Target, a DUF4065 domain-containing protein from Enterococcus: MSKVMDVASFLLLSYKQIYGHDFGDSELKLQKLMYLVQRQHLALQNEPLFEESFKGWILGPVLPELRKCFQHNTIPNEIQGELTVEEKFIIESVIYEFGNMTARSLVDLTHEETSWKNSRQGLDENENGNVDISIDDIKFDAANIRVYDYNYDMYLDEFDEIPHERILT

Starting minibinder, 74 residues: MSFMARLLKRLFAQFLEQMGDDEELVAIISGLVAEAKTDREAQEVGYLILEALKNPDEFKEKFERRRRRRRRRR

The site combined a helical face of the target, including Glu86, Phe89 and Tyr96, with a largely looped stretch from Val147 to Asp160. Binder helix 1 laid Phe3, Met4, Leu7 and Leu11 against the helical face, helix 4 met the looped stretch mainly through arginines, and helix 3 touched both. All structures and all gains or losses in binding described here came from computation, and none was checked by experiment. Each round was compared with the parent sequence, meaning the best design up to that point.

Round 1 tested G46Y, and predicted binding was sharply reduced. Binder Gly46, in helix 3, had only grazed target Phe89. The tyrosine rested against target Val85 instead, with the binder in a different pose. A glycine facing the target can let a helix approach closely, so the ring probably had no room in the original arrangement.

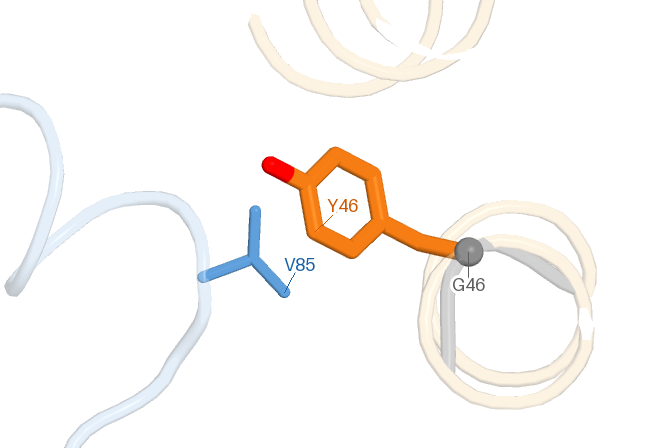
G46Y beside target Val85, with the old binder overlaid on the new pose, the old residue in gray, the new one in orange and the target in blue. These views use one predicted model apiece and draw its polar contacts as dashes; the text counts only contacts that most of the models share.

In round 2, R72F was predicted to be neutral. Neither arginine nor phenylalanine at this position, near the end of binder helix 4, kept a lasting contact with the target, which likely explains why such a large chemical change mattered so little. The swap was not kept.

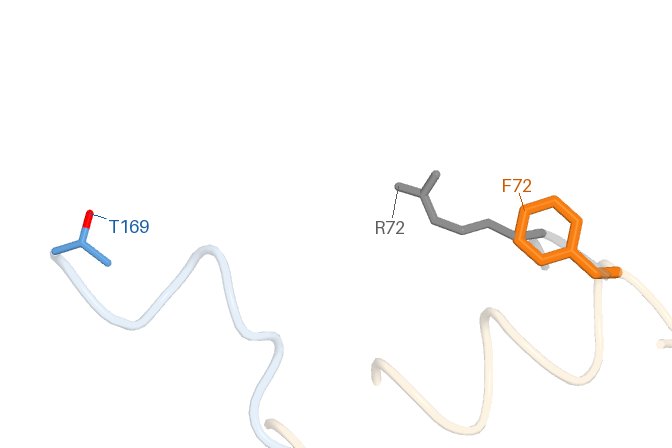
R72F, shown with target Thr169.

The calculation disfavored L11F in round 3. Binder Leu11, in helix 1, had lain against target Glu86 and Phe89. Phenylalanine touched both and added Val85, but the binder shifted, breaking the salt bridge from its Arg40 to target Glu97 and parting its Arg66 from target Phe159. The extra local contact apparently came at a greater cost elsewhere.

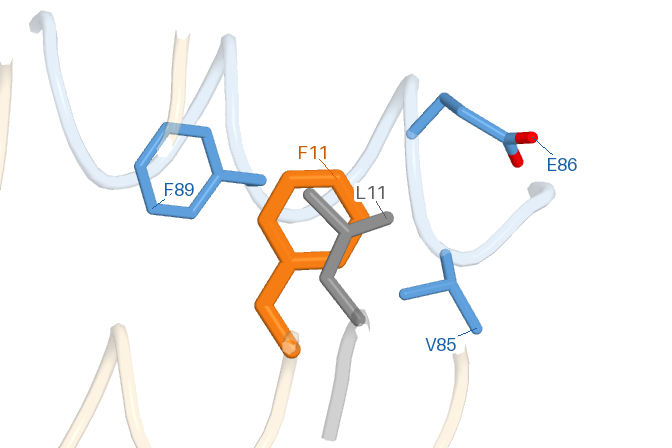
L11F with target Val85, Glu86 and Phe89.

Round 4 brought L50F, which left predicted binding essentially unchanged. Leu50 of binder helix 3 had nestled among target Leu44, Glu86, Phe89 and Ile90, and the ring also reached Gln45. However, binder Arg10 lost its salt bridge to target Glu92, binder Leu53 left target Glu86, and binder Lys54 lost its hydrogen bond to the backbone of target Gln45. Gains and losses may have cancelled, and leucine stayed.

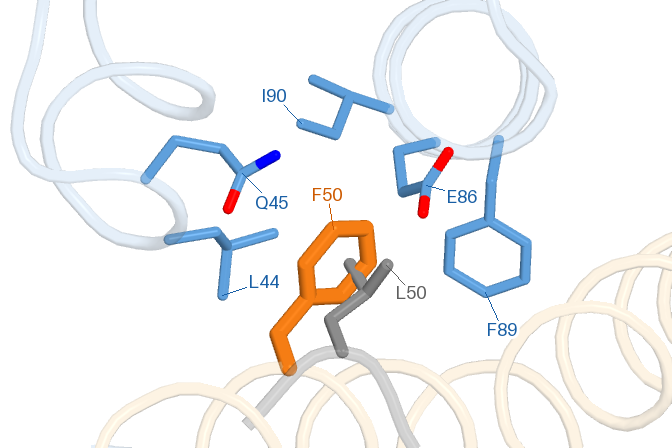
L50F among target Leu44, Gln45, Glu86, Phe89 and Ile90.

A36L/K54R, in round 5, was predicted to be deleterious. Binder position 36, in a loop, held no stable contact before or after. In helix 3, Arg54 still leaned on target Gln45 but lacked the lysine's hydrogen bond to its backbone. As the pose moved, the binder's Arg40 salt bridge broke, and its Tyr47 and Leu48 left target Val147 and Leu156, respectively. Neither swap was tested alone, so the loss could not be assigned to one.

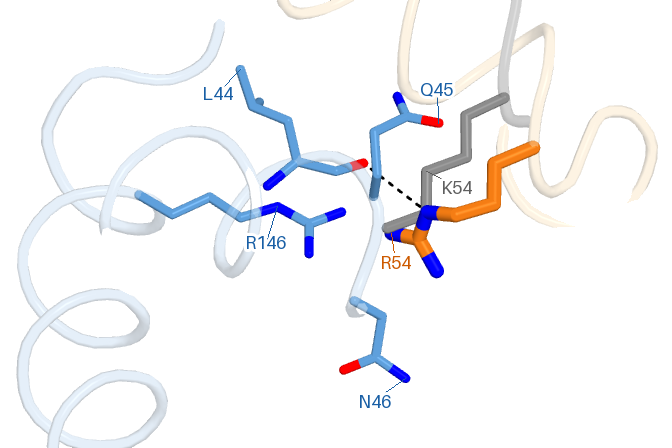
K54R near target Leu44, Gln45, Asn46 and Arg146.

The round 6 variant, L48E, was expected to be a much weaker binder. Leu48 in binder helix 3 had made a hydrophobic contact with target Leu156, whereas glutamate found no steady partner. The binder shifted, and its Tyr47 lost both a hydrogen bond to target Gln40 and contact with target Val147. The hydrogen bond from binder Lys54 also disappeared. A carboxylate is costly to remove from water and was probably a poor match for this nonpolar spot.

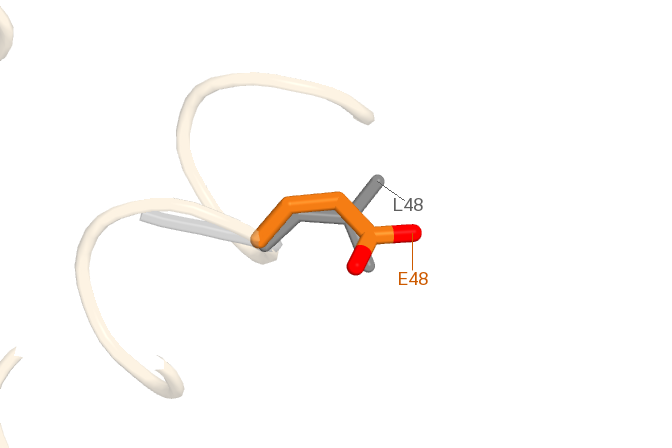
L48E with the old binder overlaid on the new pose and no target residue near enough to draw.

Round 7 tried L11N, and predicted binding was reduced. Where the binder's leucine had covered target Glu86 and Phe89, the polar asparagine only brushed Val85, and the binder adopted another pose. Together with L11F, this suggested that position 11 suited a hydrophobic side chain of moderate size.

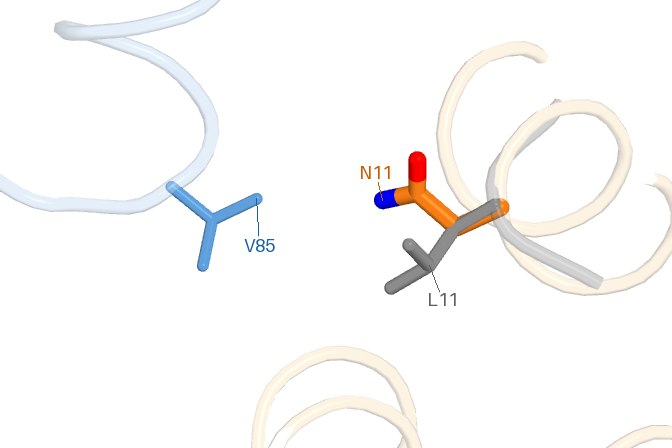
L11N and target Val85, with the old binder superimposed on the new pose.

In round 8, Q43R was strongly disfavored by the calculation. Gln43 of binder helix 3 had been in light contact with target Phe89, Ser93, Tyr96 and Glu97. The variant could not be placed reliably, so there were no new contacts to interpret. Arginine might seem a natural partner for target Glu97, but it may have been too long for this enclosed position.

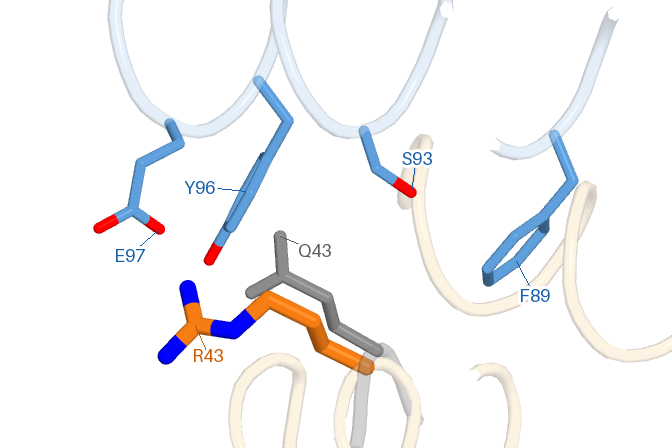
Q43R laid onto the earlier design's pose, with target Phe89, Ser93, Tyr96 and Glu97.

The paired swaps of round 9, E41L/K54F, were predicted to be harmful. Both lay in binder helix 3. Leu41 gave up the glutamate's contact with target Tyr150, while Phe54 traded the lysine's hydrogen bond for packing against target Leu44, Gln45, Glu86 and Ile90. The shifted binder gained interactions, including a salt bridge from its Arg66 to target Asp153, but lost its Arg40 salt bridge and the hydrogen bond from its Tyr47 to target Gln40. Broader packing at one position did not ensure a better interface overall.

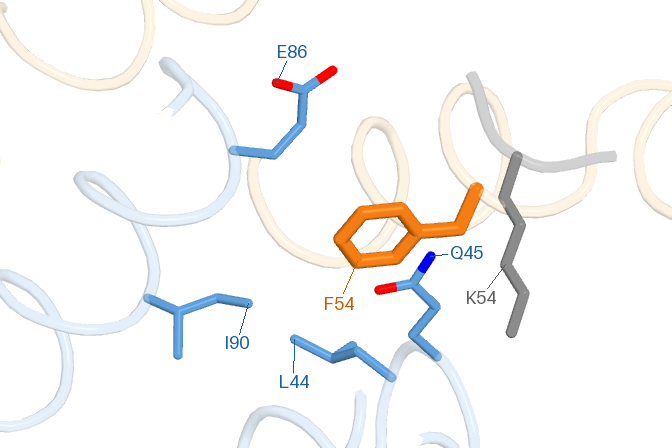
K54F with target Leu44, Gln45, Glu86 and Ile90, the old binder overlaid on the new pose.

Predicted binding was also reduced by E35P/R66Q in round 10. Glu35 of binder helix 2 had skimmed target Asn151, and proline made no lasting contact. In helix 4, Gln66 touched target Tyr152 and Leu156 but could not replace the arginine's salt bridge with target Asp149. The salt bridges of binder Arg40 and Lys62 were lost too, despite some new packing. Either the missing charge pairs or proline's tendency to disrupt helices could have been responsible.

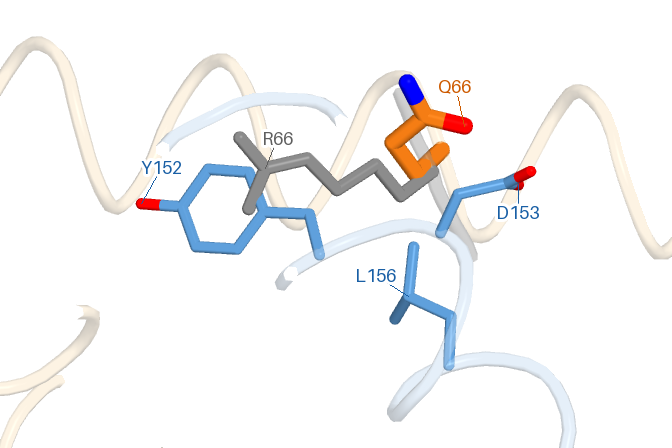
R66Q with target Tyr152, Asp153 and Leu156, the old binder superimposed on the new pose.

Round 11 introduced E41P/Y47E, giving what was expected to be a weaker binder. Tyr47 of binder helix 3 had hydrogen-bonded to target Gln40 while fitting against target Leu44, Phe89, Ser93 and Val147. In a different pose, Glu47 instead touched target Val85 and hydrogen-bonded to its backbone, and binder Pro41 lacked the earlier contact with target Tyr150. Replacing a well-packed ring with a charge was a plausible cause, though the proline may have contributed.

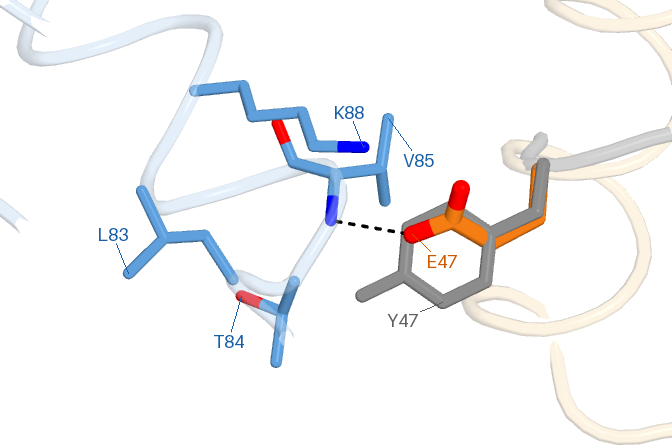
Y47E near target Leu83, Thr84, Val85 and Lys88, with the old binder overlaid on the new pose.

R40I, the round 12 swap, was predicted to be deleterious. Arg40 in binder helix 3 had paired with target Glu97, whereas isoleucine merely grazed target Tyr148. Binder Asp39 gained a hydrogen bond to target Tyr96, but contacts with target Val147, Leu156 and Asp160 fell away. The salt bridge may have helped hold this parent sequence in its pose.

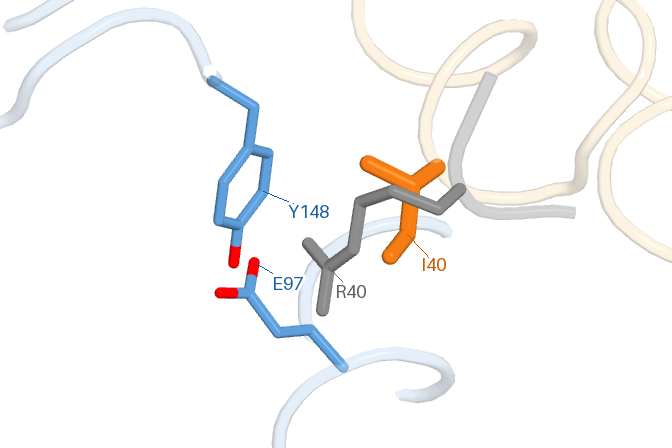
R40I with target Glu97 and Tyr148.

Round 13 tested E44L, and predicted binding was improved. Glu44 of binder helix 3 had rested on target Tyr148, yet the leucine made no steady contact. The pose shifted, and binder Asp39 gained a hydrogen bond to target Tyr96. That bond had also appeared with R40I, so the contacts did not readily explain the gain. Removing a charge beside an aromatic surface may have helped. This variant became the parent sequence.

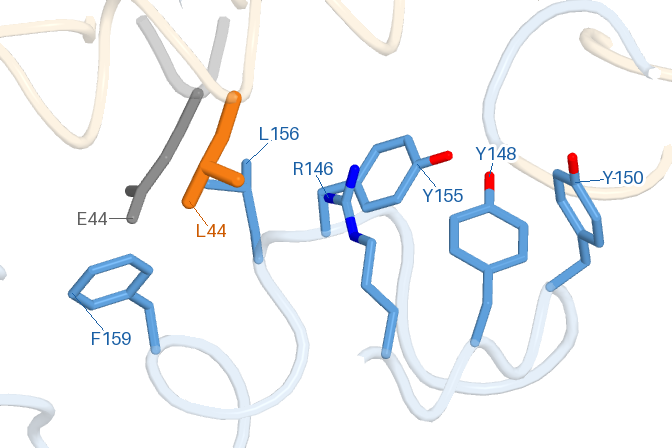
E44L with target Arg146, Tyr148, Tyr150, Tyr155, Leu156 and Phe159.

The calculation favored Q14E/R66W in round 14. In binder helix 1, Glu14 kept the glutamine's contact with target Val85 but brought a negative charge close to target Glu86. In helix 4, Arg66 had by now settled against target Met154 without a salt bridge, and tryptophan kept that contact as the pose moved. A broad ring against methionine may have outweighed the charge repulsion, although neither swap was isolated. Both were carried forward.

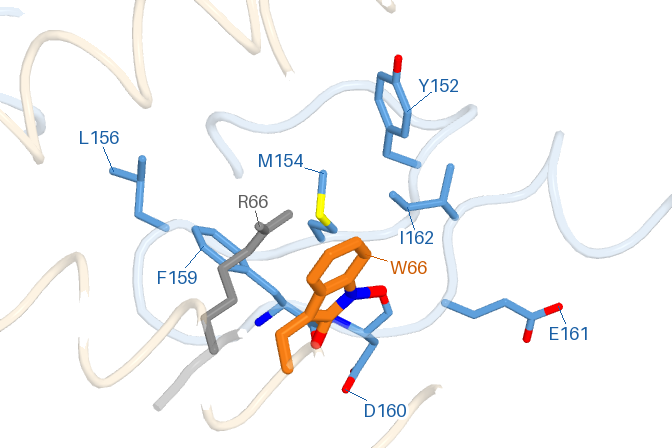
R66W among target residues including Tyr152, Met154, Phe159 and Ile162.

In round 15, L8Y/L44F was predicted to be very harmful. Binder position 8, in helix 1, only brushed target Phe89 as either residue. Binder Leu44, which in the current parent sequence lay against target Tyr148 and Tyr152, kept only Tyr148 as phenylalanine. The hydrogen bond from binder Asp39 to target Tyr96 also broke. These modest changes did not account for so large a drop, though either ring might have caused crowding. The pair was discarded.

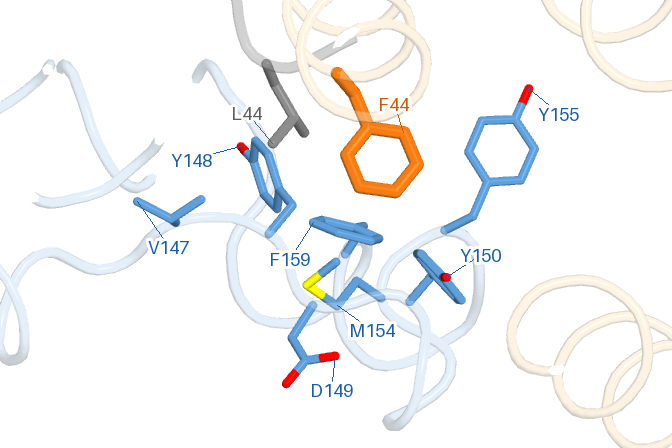
L44F among target residues including Tyr148, Tyr150, Met154 and Tyr155.

Round 16 made the swap L7A, and the result was expected to be a stronger binder. Alanine in binder helix 1 preserved the leucine's contacts with target Phe89 and Glu92. Along the same helix, Phe3, Met4 and Leu11 newly reached target Ser14, Ser93 and Val85, respectively, although binder Asp39 lost its hydrogen bond and binder Leu50 left target Leu44. The smaller side chain probably let the helix settle more snugly. Ala7 joined the parent sequence.

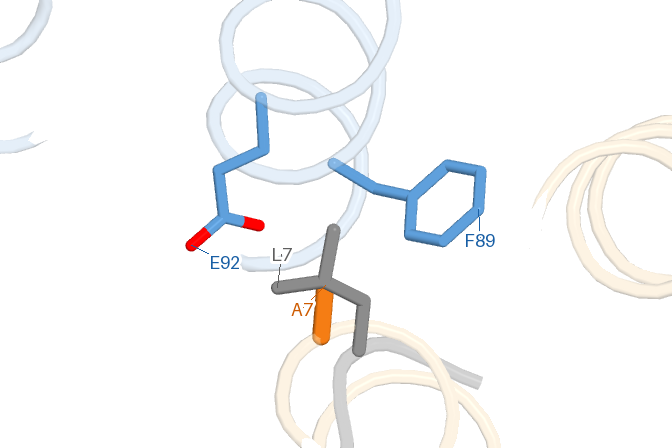
L7A against target Phe89 and Glu92.

With A42N in round 17, predicted binding was about the same. The pose moved, but alanine and asparagine at this position in binder helix 3 each made only glancing contact with target Phe89, consistent with a minor role. The parent sequence was retained.

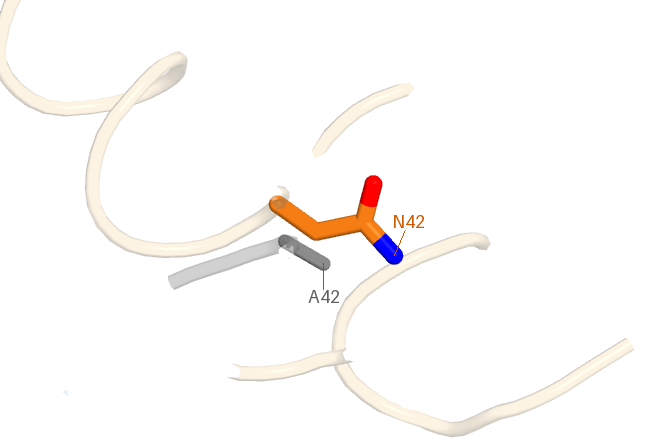
A42N, with no target residue close enough to be shown.

The best design overall carried L7A/Q14E/E44L/R66W, had a confidently modelled interface and was predicted to bind far better than the start: MSFMARALKRLFAEFLEQMGDDEELVAIISGLVAEAKTDREAQLVGYLILEALKNPDEFKEKFERWRRRRRRRR

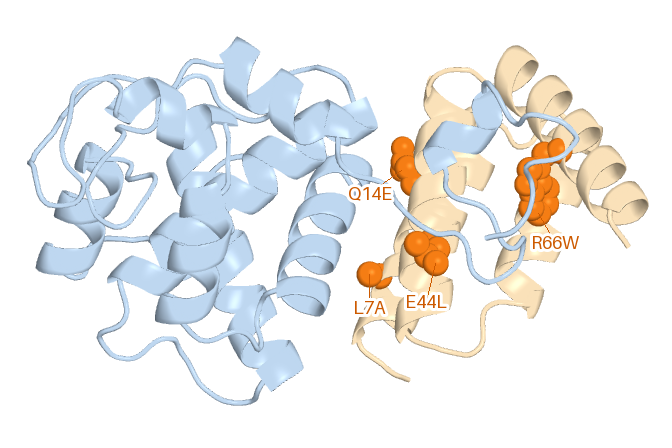
The whole final complex, with the target in pale blue, the binder in pale orange and the side chains of L7A/Q14E/E44L/R66W as orange spheres.

The predictions favored a binder that covered the target's helical face around Phe89 and Tyr96 with closely fitted nonpolar side chains. On binder helix 1, that meant Phe3 and Met4, a small alanine at position 7, and leucine rather than phenylalanine or asparagine at 11. Binder Arg10 and Gln18 added polar links to target Glu92 and Glu86.

On binder helix 3, the favored design used Tyr47 both to pack and to hydrogen-bond with target Gln40 and Ser93, and Gln43 to hydrogen-bond with target Ser93 and Glu97. Binder Leu48 covered target Leu156, position 50 accepted leucine or phenylalanine, and position 44 did better with leucine than glutamate. Binder Lys54 bonded to the target backbone, and Arg40 was preferred over isoleucine, though its salt bridge was absent from the final model. On helix 4, Trp66 lay against target Tyr152, Met154 and Ile162, with its benefit seen only alongside Q14E.

The predictions argued most strongly against a bulky ring at binder position 46, arginine at 43, a negative charge at 48 and the L8Y/L44F pair. Both pairs containing proline and both that replaced Lys54 were also disfavored.